# Substitutions in a nanobody modeled against a DnaA domain-containing protein

The target is the chromosomal replication initiator DnaA C-terminal domain-containing protein from Tannerella forsythia.

Target sequence: MKEWALVNRACRACGVSKEELLSNSRKRDVVVARQMLCYVLRKKGYAWQMCGRVVGRDHATAMHGARVFAEQLSLGETLTVHVWQAFEGANALIASAGDRTCSF

Starting nanobody, numbered sequentially: QVQLVESGGGLVQPRGSLRLSCAASGFVSGIGIMSWYRQAPGKEREMVSTIFLRTGQINYSDSVKGRFTISRDNAKNTVYLHMNSLKPEDTAVYYCNALIGIEFPWGQGTQVTVSS

Predicted starting complex, target first:
Amino acid sequence: MKEWALVNRACRACGVSKEELLSNSRKRDVVVARQMLCYVLRKKGYAWQMCGRVVGRDHATAMHGARVFAEQLSLGETLTVHVWQAFEGANALIASAGDRTCSF
Amino acid sequence: QVQLVESGGGLVQPRGSLRLSCAASGFVSGIGIMSWYRQAPGKEREMVSTIFLRTGQINYSDSVKGRFTISRDNAKNTVYLHMNSLKPEDTAVYYCNALIGIEFPWGQGTQVTVSS
């Protein structure tokens, strides 16, 4: 349940649907969304296997995605910083009980 | 391992000022980002300010823009949060957070209380 709220928030921050996020899409904004979700799940303390299950990937793919996102964020890459800031701002906007549905 | 220790919290009157410090110790090479978060009672932890150490880029949440300033002292591996024009709604535990590799160390927090 908690991870579902993070999925919805990541989808909103990146402008992608849940269906796209779980797909095999290689569009940059979808890939970045998937990578950001792995990053934030790990930051929240989820095991790598859970990060993988949430994004429909194995744990090794989730680890790689989170590492790429972290590296790009540390370098100040424009899209990466933008979506991460939107994700953090969405948290401030929904301080009450989270949205349980993703508008996919 | 990296450890973060916050200090400088306290009780302050409205419109007052405080400076928080976050000292990083241990194997601090490779820290890419340092952030301040805060958590008020009954609320989720929220980002306050972030500094990107490689580029020097700084971001603030809208609630603190113009009142808070983040700065750093690389010689001491320390980041500061200069808080001015404090309001009762700034009352929270303030946490330091860092990004190093794929690790996300948190400090244990410092209490800031703004009351008349």
């Amino acid at each position: 349940m908690k991870e579902w709220a993070l999925v919805n928030r990541a989808c909103r921050a990146c402008g992608v649907s849940k269906e796209e996020l779980l797909s095999n899409s290689r569009k940059r904004d979808v890939v970045v969304a998937r990578q950001m979700l792995c990053y934030v799940l790990r930051k929240k303390g989820y095991a790598w296997q859970m990060c993988g299950r949430v994004v429909g990937r194995d744990h090794a793919t989730a680890m790689h995605g989170a590492r790429v996102f972290a590296e790009q964020l540390s370098l100040g890459e424009t899209l990466t910083v933008h979506v991460w800031q939107a994700f953090e701002g969405a948290n401030a906007l929904i301080a009450s009980a989270g949205d349980r549905t993703c508008s996919f | 391992q990296v450890q973060l220790v916050e200090s400088g919290g306290g009780l302050v009157q409205p419109r007052g000022s405080l400076r928080l410090s976050c000292a990083a110790s241990g194997f601090v090479s490779g820290i890419g980002i340092m952030s301040w978060y805060r958590q008020a009672p009954g609320k989720e932890r929220e980002m306050v300010s972030t500094i990107f150490l490689r580029t020097g880029q700084i971001n603030y949440s809208d609630s603190v823009k113009g009142r808070f300033t983040i700065s750093r002292d690389n010689a001491k591996n320390t980041v500061y949060l200069h808080m001015n024009s404090l309001k009762p709604e700034d009352t929270a535990v303030y946490y330091c957070n860092a990004l190093i590799g794929i690790e996300f160390p948190w400090g244990q927090g410092t209490q800031v209380t703004v009351s008349s």

All structures and binding outcomes here were predicted by computation rather than measured.

## Design 1: Phe104→Leu

Phe104, in the binder's CDR3, lay against target Tyr39, Arg42 and Lys43. Following its replacement with leucine, the nanobody was predicted to bind far more weakly.

The variant could not be placed reliably on the target. Leucine is hydrophobic but has no flat ring, which may have been needed beside the target's tyrosine and long basic side chains. The starting nanobody remained the parent sequence, the best so far and the basis for the next design.

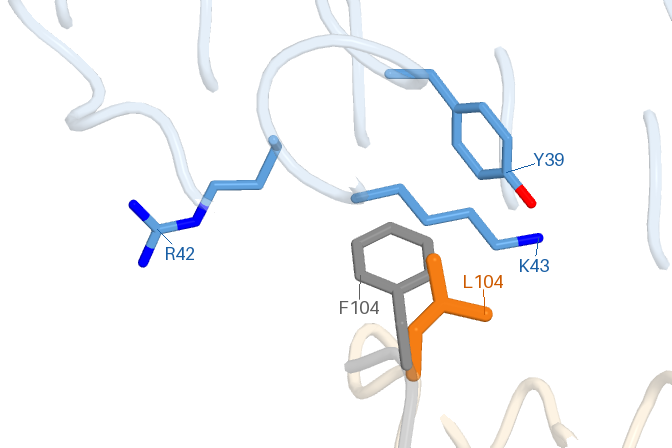
Phe104→Leu laid onto the earlier pose near target Tyr39, Arg42 and Lys43, with the old side chain gray, the new one orange and target residues blue. These views use one predicted model apiece and draw its polar contacts as dashes; the text follows the consensus of the predictions, so the two can differ.

## Design 2: Ile33→Glu and Phe52→Leu

Ile33 in CDR1 touched target Leu73 and Ser74, while Phe52 in CDR2 touched target Leu73 and Val81. Think of this pair of substitutions as a large downgrade to predicted binding.

No dependable binding arrangement emerged, and both were dropped. Adding a charge beside a hydrophobic patch and shrinking the side chain covering it could each have hurt, but their effects were not separated.

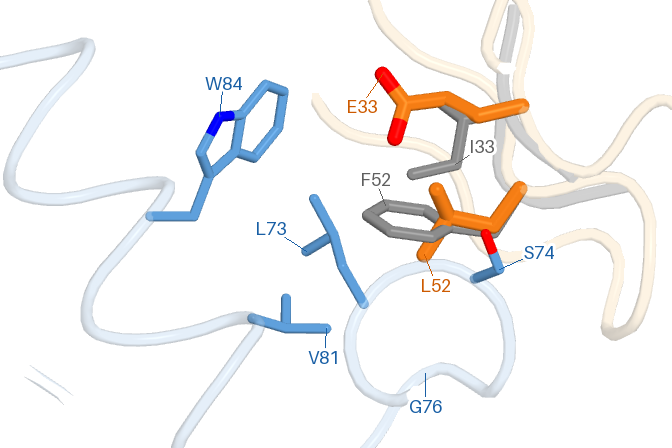
Ile33→Glu and Phe52→Leu laid onto the earlier pose, with target Leu73, Ser74, Gly76, Val81 and Trp84.

## Design 3: Leu99→His and Ile100→Lys

In CDR3, Leu99 rested on target Tyr39 and Ala70, while Ile100 had no consistent partner. The predicted consequence of the two substitutions was strengthened binding, and both entered the parent sequence.

The binder shifted, and its Thr50 left target Trp84. His99 hydrogen-bonded to target Tyr39 and Lys43 and packed against them and Trp84. Histidine combines a flat ring with polar nitrogens, which plausibly suited this mixed surface. Lys100 found no lasting contact, though its share of the gain was never tested separately.

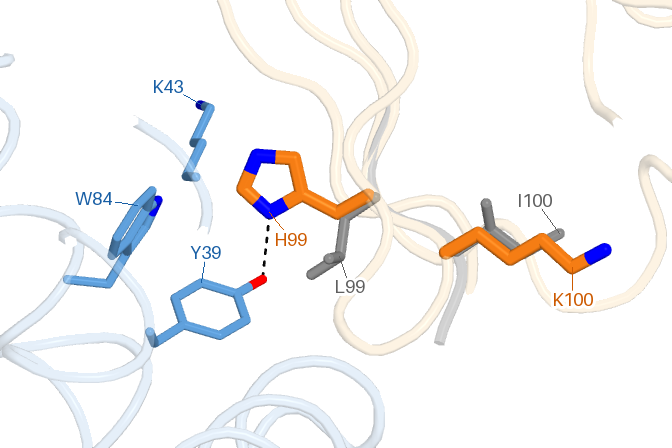
Leu99→His and Ile100→Lys, with the old binder laid onto the new pose beside target Tyr39, Lys43 and Trp84.

## Design 4: Phe104→Tyr

This substitution added a hydroxyl to the CDR3 ring that met target Tyr39, Arg42 and Lys43. In the parent sequence, it seemed highly unfavorable to modeled binding and was discarded.

Tyr104 kept the same partners, and a shift brought binder Thr50 and Phe52 against target Trp84. These contacts did not explain the loss. One possibility was that the hydroxyl gave up water without gaining a hydrogen bond in return.

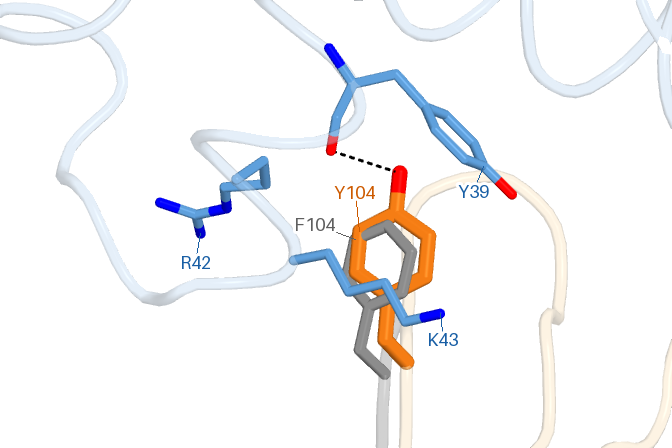
Phe104→Tyr beside target Tyr39, Arg42 and Lys43.

## Design 5: Phe104→Ile

Isoleucine, which branches close to the backbone, replaced the same binder ring next to target Tyr39, Arg42 and Lys43. Following this substitution, the nanobody was expected to bind much more weakly, so the parent sequence stood.

As with leucine, the modeled complex was too uncertain to assign contacts. Hydrophobicity alone apparently did not satisfy this position.

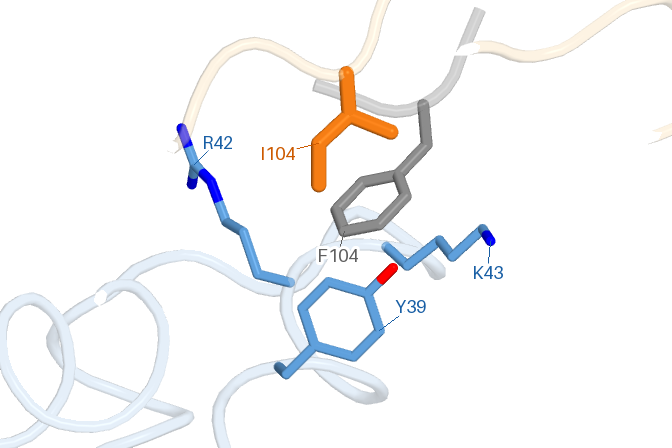
Phe104→Ile with target Tyr39, Arg42 and Lys43.

## Design 6: Asn59→Asp

Asn59 in CDR2 touched target Gln85 and hydrogen-bonded to it. Think of aspartate here as a downgrade to computed binding, and one that was not carried forward.

The pose moved, and Asp59 still touched the glutamine but lost the hydrogen bond. Asparagine's side chain can donate such a bond whereas charged aspartate only accepts, which may have accounted for the difference.

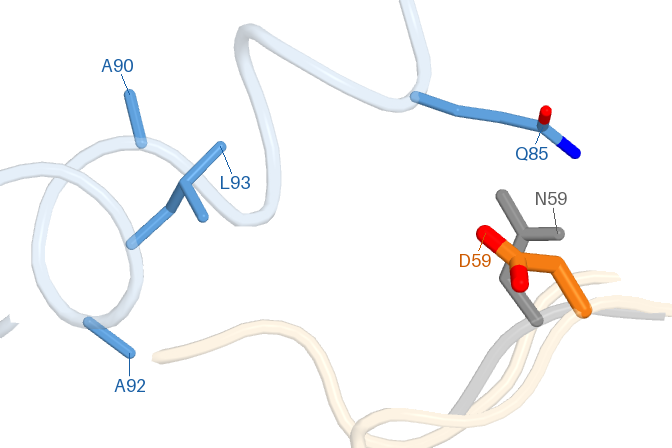
Asn59→Asp near target Gln85, Ala90, Ala92 and Leu93.

## Design 7: Arg54→Phe

Arg54 in CDR2 leaned on target Leu75. The consequence of substituting phenylalanine was weakened binding in the prediction, so arginine stayed.

The binder repositioned, with Phe54 meeting target Ser74 instead. Arginine has a flexible hydrocarbon stem beneath its charged tip, and it may have reached the leucine in a way that a rigid ring could not.

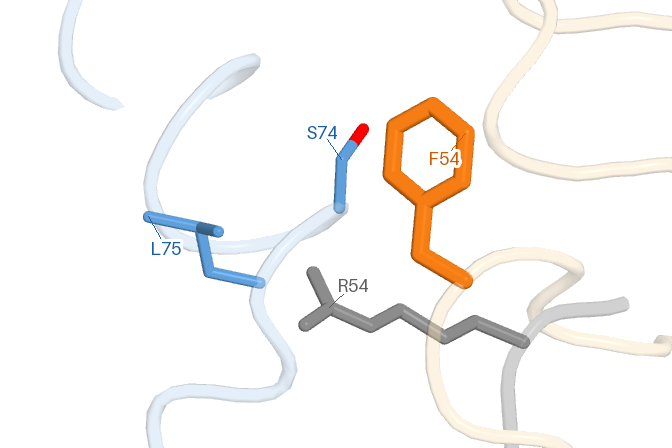
Arg54→Phe beside target Ser74 and Leu75.

## Design 8: Phe104→Gln

A polar amide replaced the CDR3 ring lying on target Tyr39, Arg42 and Lys43. Placed in the parent sequence, glutamine appeared unfavorable to predicted binding and was set aside.

Gln104 touched target Tyr39 and Lys43 and hydrogen-bonded to the Tyr39 backbone, but missed Arg42. Binder His99 no longer packed against target Lys43, while binder Thr50 and Phe52 reached target Trp84. The new bond perhaps offered partial compensation, since the loss was smaller than with tyrosine or isoleucine.

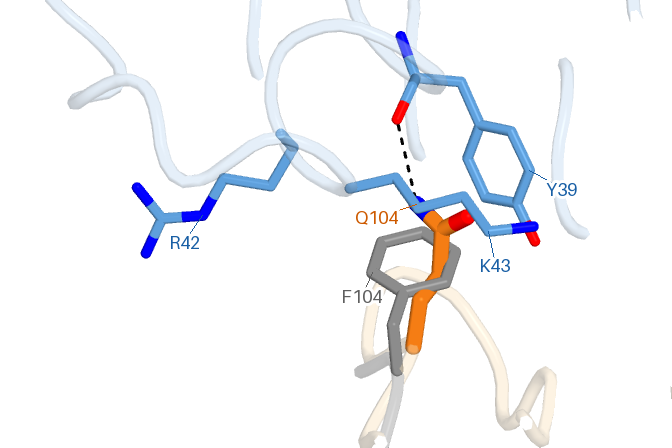
Phe104→Gln with target Tyr39, Arg42 and Lys43.

## Design 9: Gly56→Thr and Gly101→Tyr

Gly56 in CDR2 had no regular contact, and Gly101 in CDR3 only grazed target Tyr39 and Ala70. Following both substitutions, the nanobody was predicted to bind about as strongly as before, and neither was kept.

Thr56 remained unengaged. In a shifted pose, Tyr101 lay across target Arg67, Ala70 and Glu71, and binder Thr50 and Phe52 met target Trp84. The extra contact brought no clear benefit, possibly because replacing glycine restricted the shapes the loops could take.

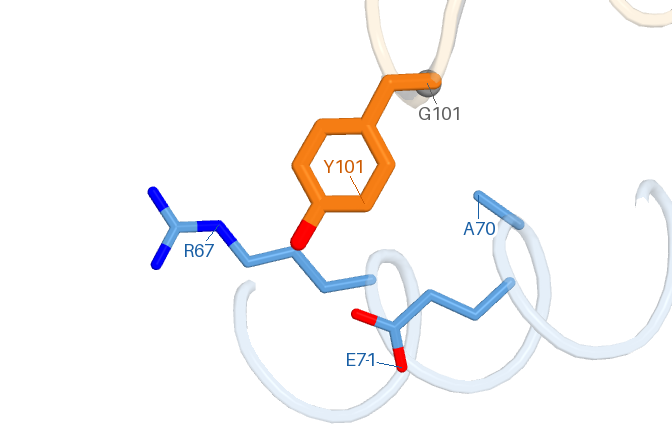
Gly101→Tyr beside target Arg67, Ala70 and Glu71.

## Design 10: Gly101→Ile

Binder Gly101, at the fringe of target Tyr39 and Ala70, was next changed alone. Think of isoleucine here as a neutral substitution for modeled binding.

Ile101 merely brushed the same residues, suggesting that the position had room for bulk but gained little from it. The parent sequence kept glycine.

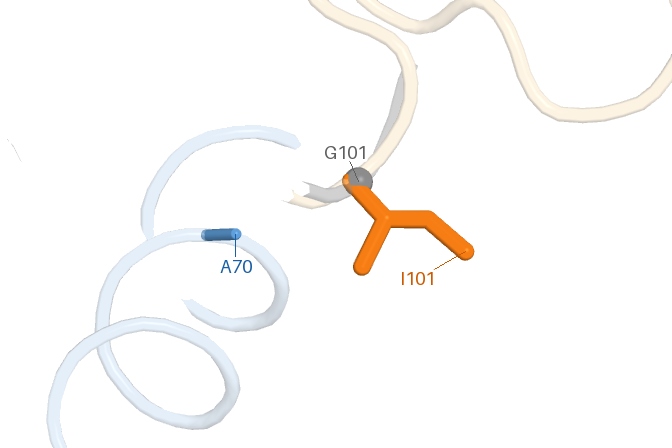
Gly101→Ile near target Ala70.

## Design 11: Ile102→Leu

Ile102 in CDR3 sat against target Trp48, Ala66 and Arg67. The computed consequence of switching to leucine was stronger binding, and this design became the parent sequence.

The pose adjusted, and Leu102 kept those partners while also reaching target Tyr39. Leucine is the same size as isoleucine but branches farther from the backbone, so the gain probably came from a better match in shape.

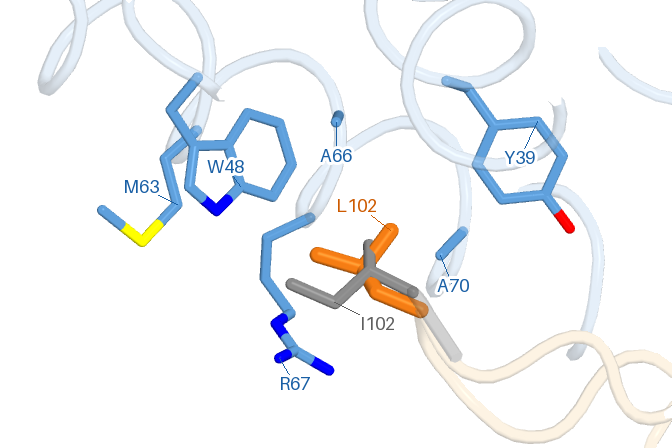
Ile102→Leu among target Tyr39, Trp48, Met63, Ala66, Arg67 and Ala70.

## Design 12: Ile33→Leu and Phe104→Leu

Binder Ile33 now touched target Leu73, and binder Phe104 still met target Tyr39, Arg42 and Lys43. Together, the two leucines seemed very unfavorable to predicted binding, leaving the parent sequence unchanged.

Leu33 kept its partner, but Leu104 lost target Arg42 and binder Leu102 lost target Tyr39. The altered pose brought binder Thr50 to target Trp84 and binder Trp106 to target Lys43, and let binder Asp62 hydrogen-bond to target Asn91. Design 1 made Phe104→Leu the likelier cause, though this pairing alone could not establish that.

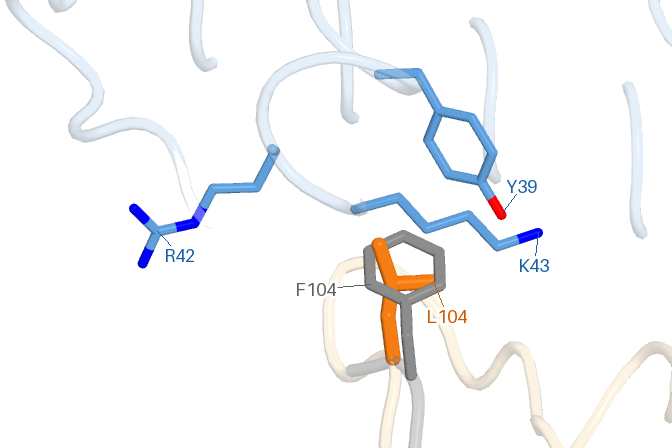
Phe104→Leu beside target Tyr39, Arg42 and Lys43.

## Design 13: Ile33→Tyr and Thr55→Phe

Ile33 in CDR1 contacted target Leu73, while Thr55 in CDR2 skimmed target Leu75 and Gly76. Following these aromatic substitutions, the modeled nanobody bound far more weakly, and both were rejected.

Phe55 settled on target Gly76. Tyr33 touched target Leu73 and Trp84 and hydrogen-bonded to target Tyr39 and Lys43. Meanwhile, binder His99 gave up target Lys43 and Trp84 for Ala70 and Leu73. The tyrosine may have displaced the histidine from a favorable site, although a cost from Phe55 could not be excluded.

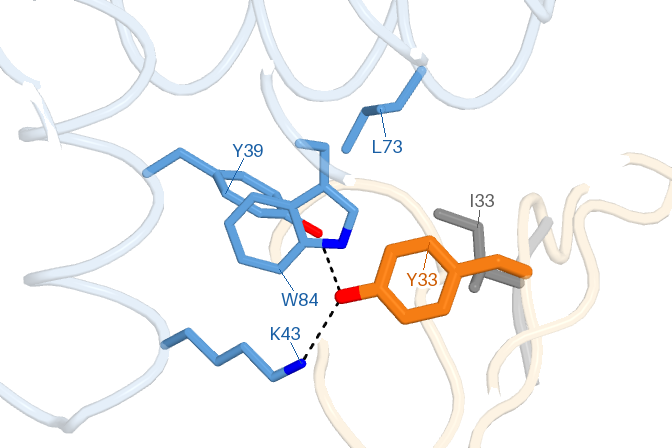
Ile33→Tyr with target Tyr39, Lys43, Leu73 and Trp84.

## Design 14: Leu102→Phe

Leu102 in CDR3 nestled among target Tyr39, Trp48, Ala66 and Arg67. Think of the larger phenylalanine as a downgrade to expected binding.

Phe102 retained these neighbors and added target Arg42, so lost contacts were not the explanation. The ring may have crowded a space that leucine filled comfortably, and leucine was retained.

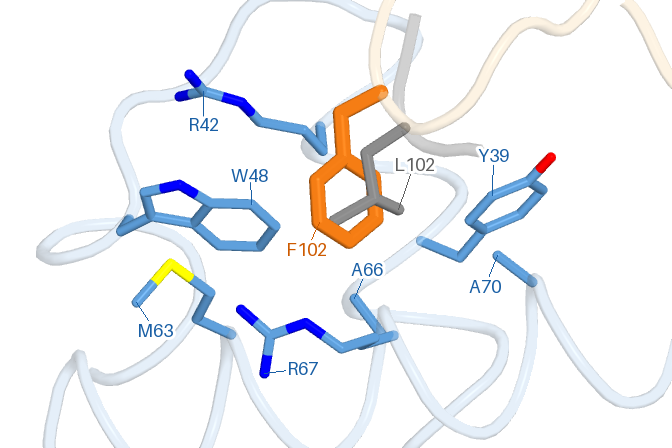
Leu102→Phe among target Tyr39, Arg42, Trp48, Ala66 and Arg67.

## Design 15: Phe104→Tyr

Tyrosine again replaced the binder ring facing target Tyr39, Arg42 and Lys43, this time with Leu102 in the parent sequence. The predicted consequence was greatly weakened binding, and phenylalanine stayed.

Tyr104 held the same contacts, but binder Leu102 parted from target Tyr39. The hydroxyl may have disturbed nearby packing, though that particular loss could not explain Design 4.

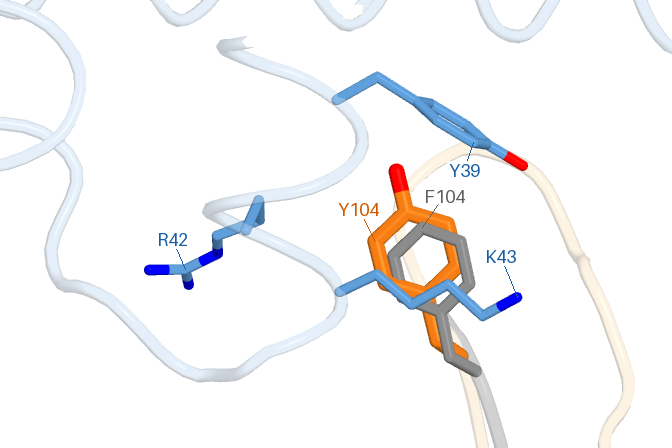
Phe104→Tyr with target Tyr39, Arg42 and Lys43.

## Design 16: Ile33→Leu

Ile33, the CDR1 residue against target Leu73, was now changed to leucine alone. This substitution seemed favorable to computed binding and joined the parent sequence.

Leu33 touched the same target residue, so the contacts gave no explanation, although a subtly better fit was plausible. The result also pointed to Phe104→Leu as the source of the loss in Design 12, showing how a harmful substitution can hide a helpful one.

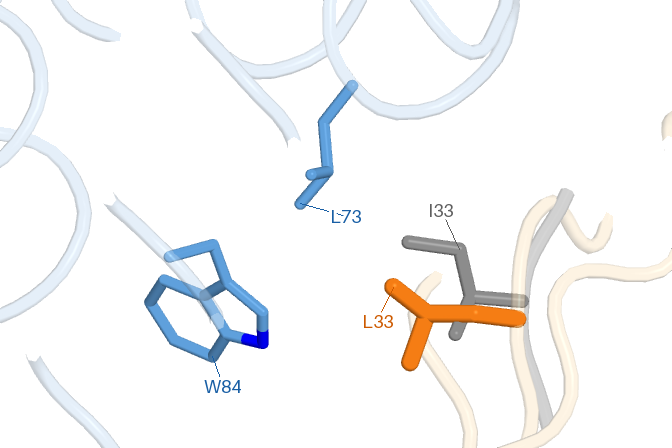
Ile33→Leu beside target Leu73 and Trp84.

## Design 17: Phe104→Met

Flexible methionine replaced binder Phe104 against target Tyr39, Arg42 and Lys43. Following this substitution, the nanobody was predicted to bind much more weakly, and the parent sequence was retained.

The binder moved, and Met104 reached target Tyr39 and Lys43 but not Arg42. A pliable hydrophobic chain apparently could not reproduce the ring's broad face.

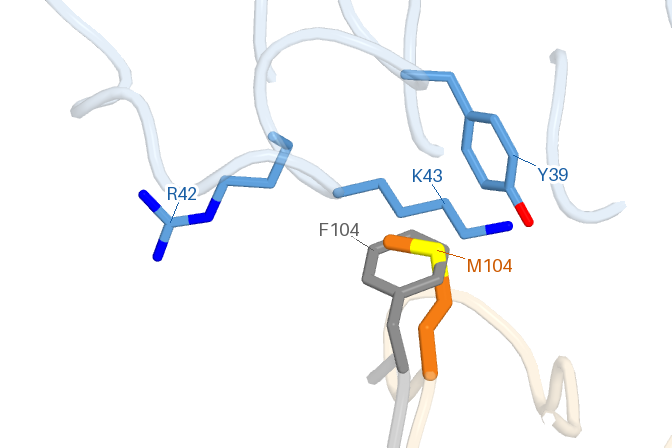
Phe104→Met near target Tyr39, Arg42 and Lys43.

## Design 18: Arg54→Glu and Phe104→Asn

Arg54 in CDR2 rested on target Leu75, and Phe104 in CDR3 on target Tyr39, Arg42 and Lys43. Think of this pair as a severe downgrade to modeled binding. Neither was adopted.

Glu54 only just reached target Ser74, while Asn104 touched and hydrogen-bonded to target Lys43 alone. Binder Tyr37 and Asn97 lost their hydrogen bonds to that lysine, and Tyr37 stopped packing against target Glu88. Lost packing and a disrupted polar network probably both contributed, though the substitutions were not tested separately.

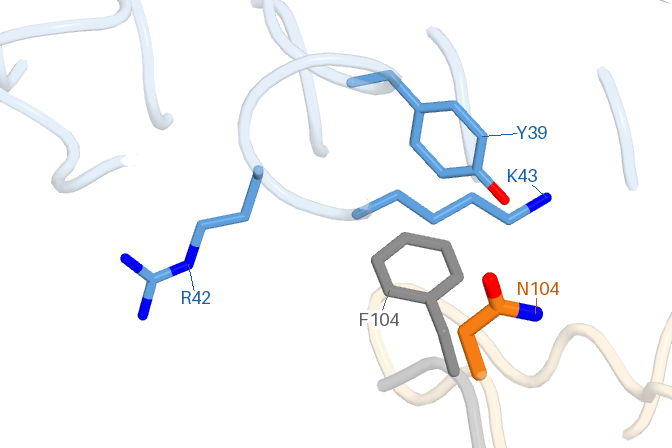
Phe104→Asn with target Tyr39, Arg42 and Lys43.

## Ile33→Leu, Leu99→His, Ile100→Lys and Ile102→Leu together

Design 16, carrying these four substitutions, was the best overall. It was predicted to bind far better than the starting nanobody, with a confidently modeled interface.

Final sequence: QVQLVESGGGLVQPRGSLRLSCAASGFVSGIGLMSWYRQAPGKEREMVSTIFLRTGQINYSDSVKGRFTISRDNAKNTVYLHMNSLKPEDTAVYYCNAHKGLEFPWGQGTQVTVSS

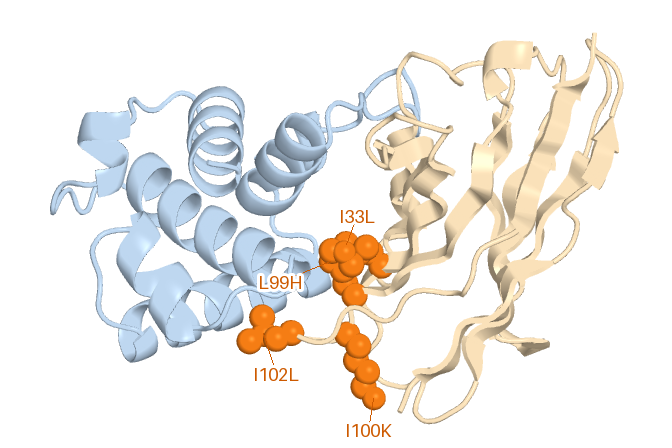
The whole final complex, with the target pale blue, the binder pale orange and side chains that differ from the start as orange spheres.

## What the predictions favored against this target

On this mostly helical site, the predictions favored a close fit around target Tyr39 and Lys43. Binder position 104 called for phenylalanine, as every design with an aliphatic, amide or tyrosine replacement fared worse. Histidine at binder position 99, introduced alongside Lys100, supplied both ring packing and hydrogen bonds. Leucine was preferred to isoleucine at binder position 33, against target Leu73, and to both isoleucine and phenylalanine at 102, beside target Trp48.

In CDR2, the models favored keeping Arg54 on target Leu75, the neutral amide of Asn59 on target Gln85 and, less certainly, Phe52 on target Leu73 and Val81. Framework Tyr37 and Met47 met target Glu88, and binder Tyr37 and Asn97 hydrogen-bonded to target Lys43, but these positions were never varied.

Added bulk at binder position 101 brought no predicted gain, and designs with glutamate or tyrosine at 33 did poorly, though each carried a second substitution. Overall, the predictions favored matching shape over adding size, and avoiding changes that pulled existing partners away from target Lys43.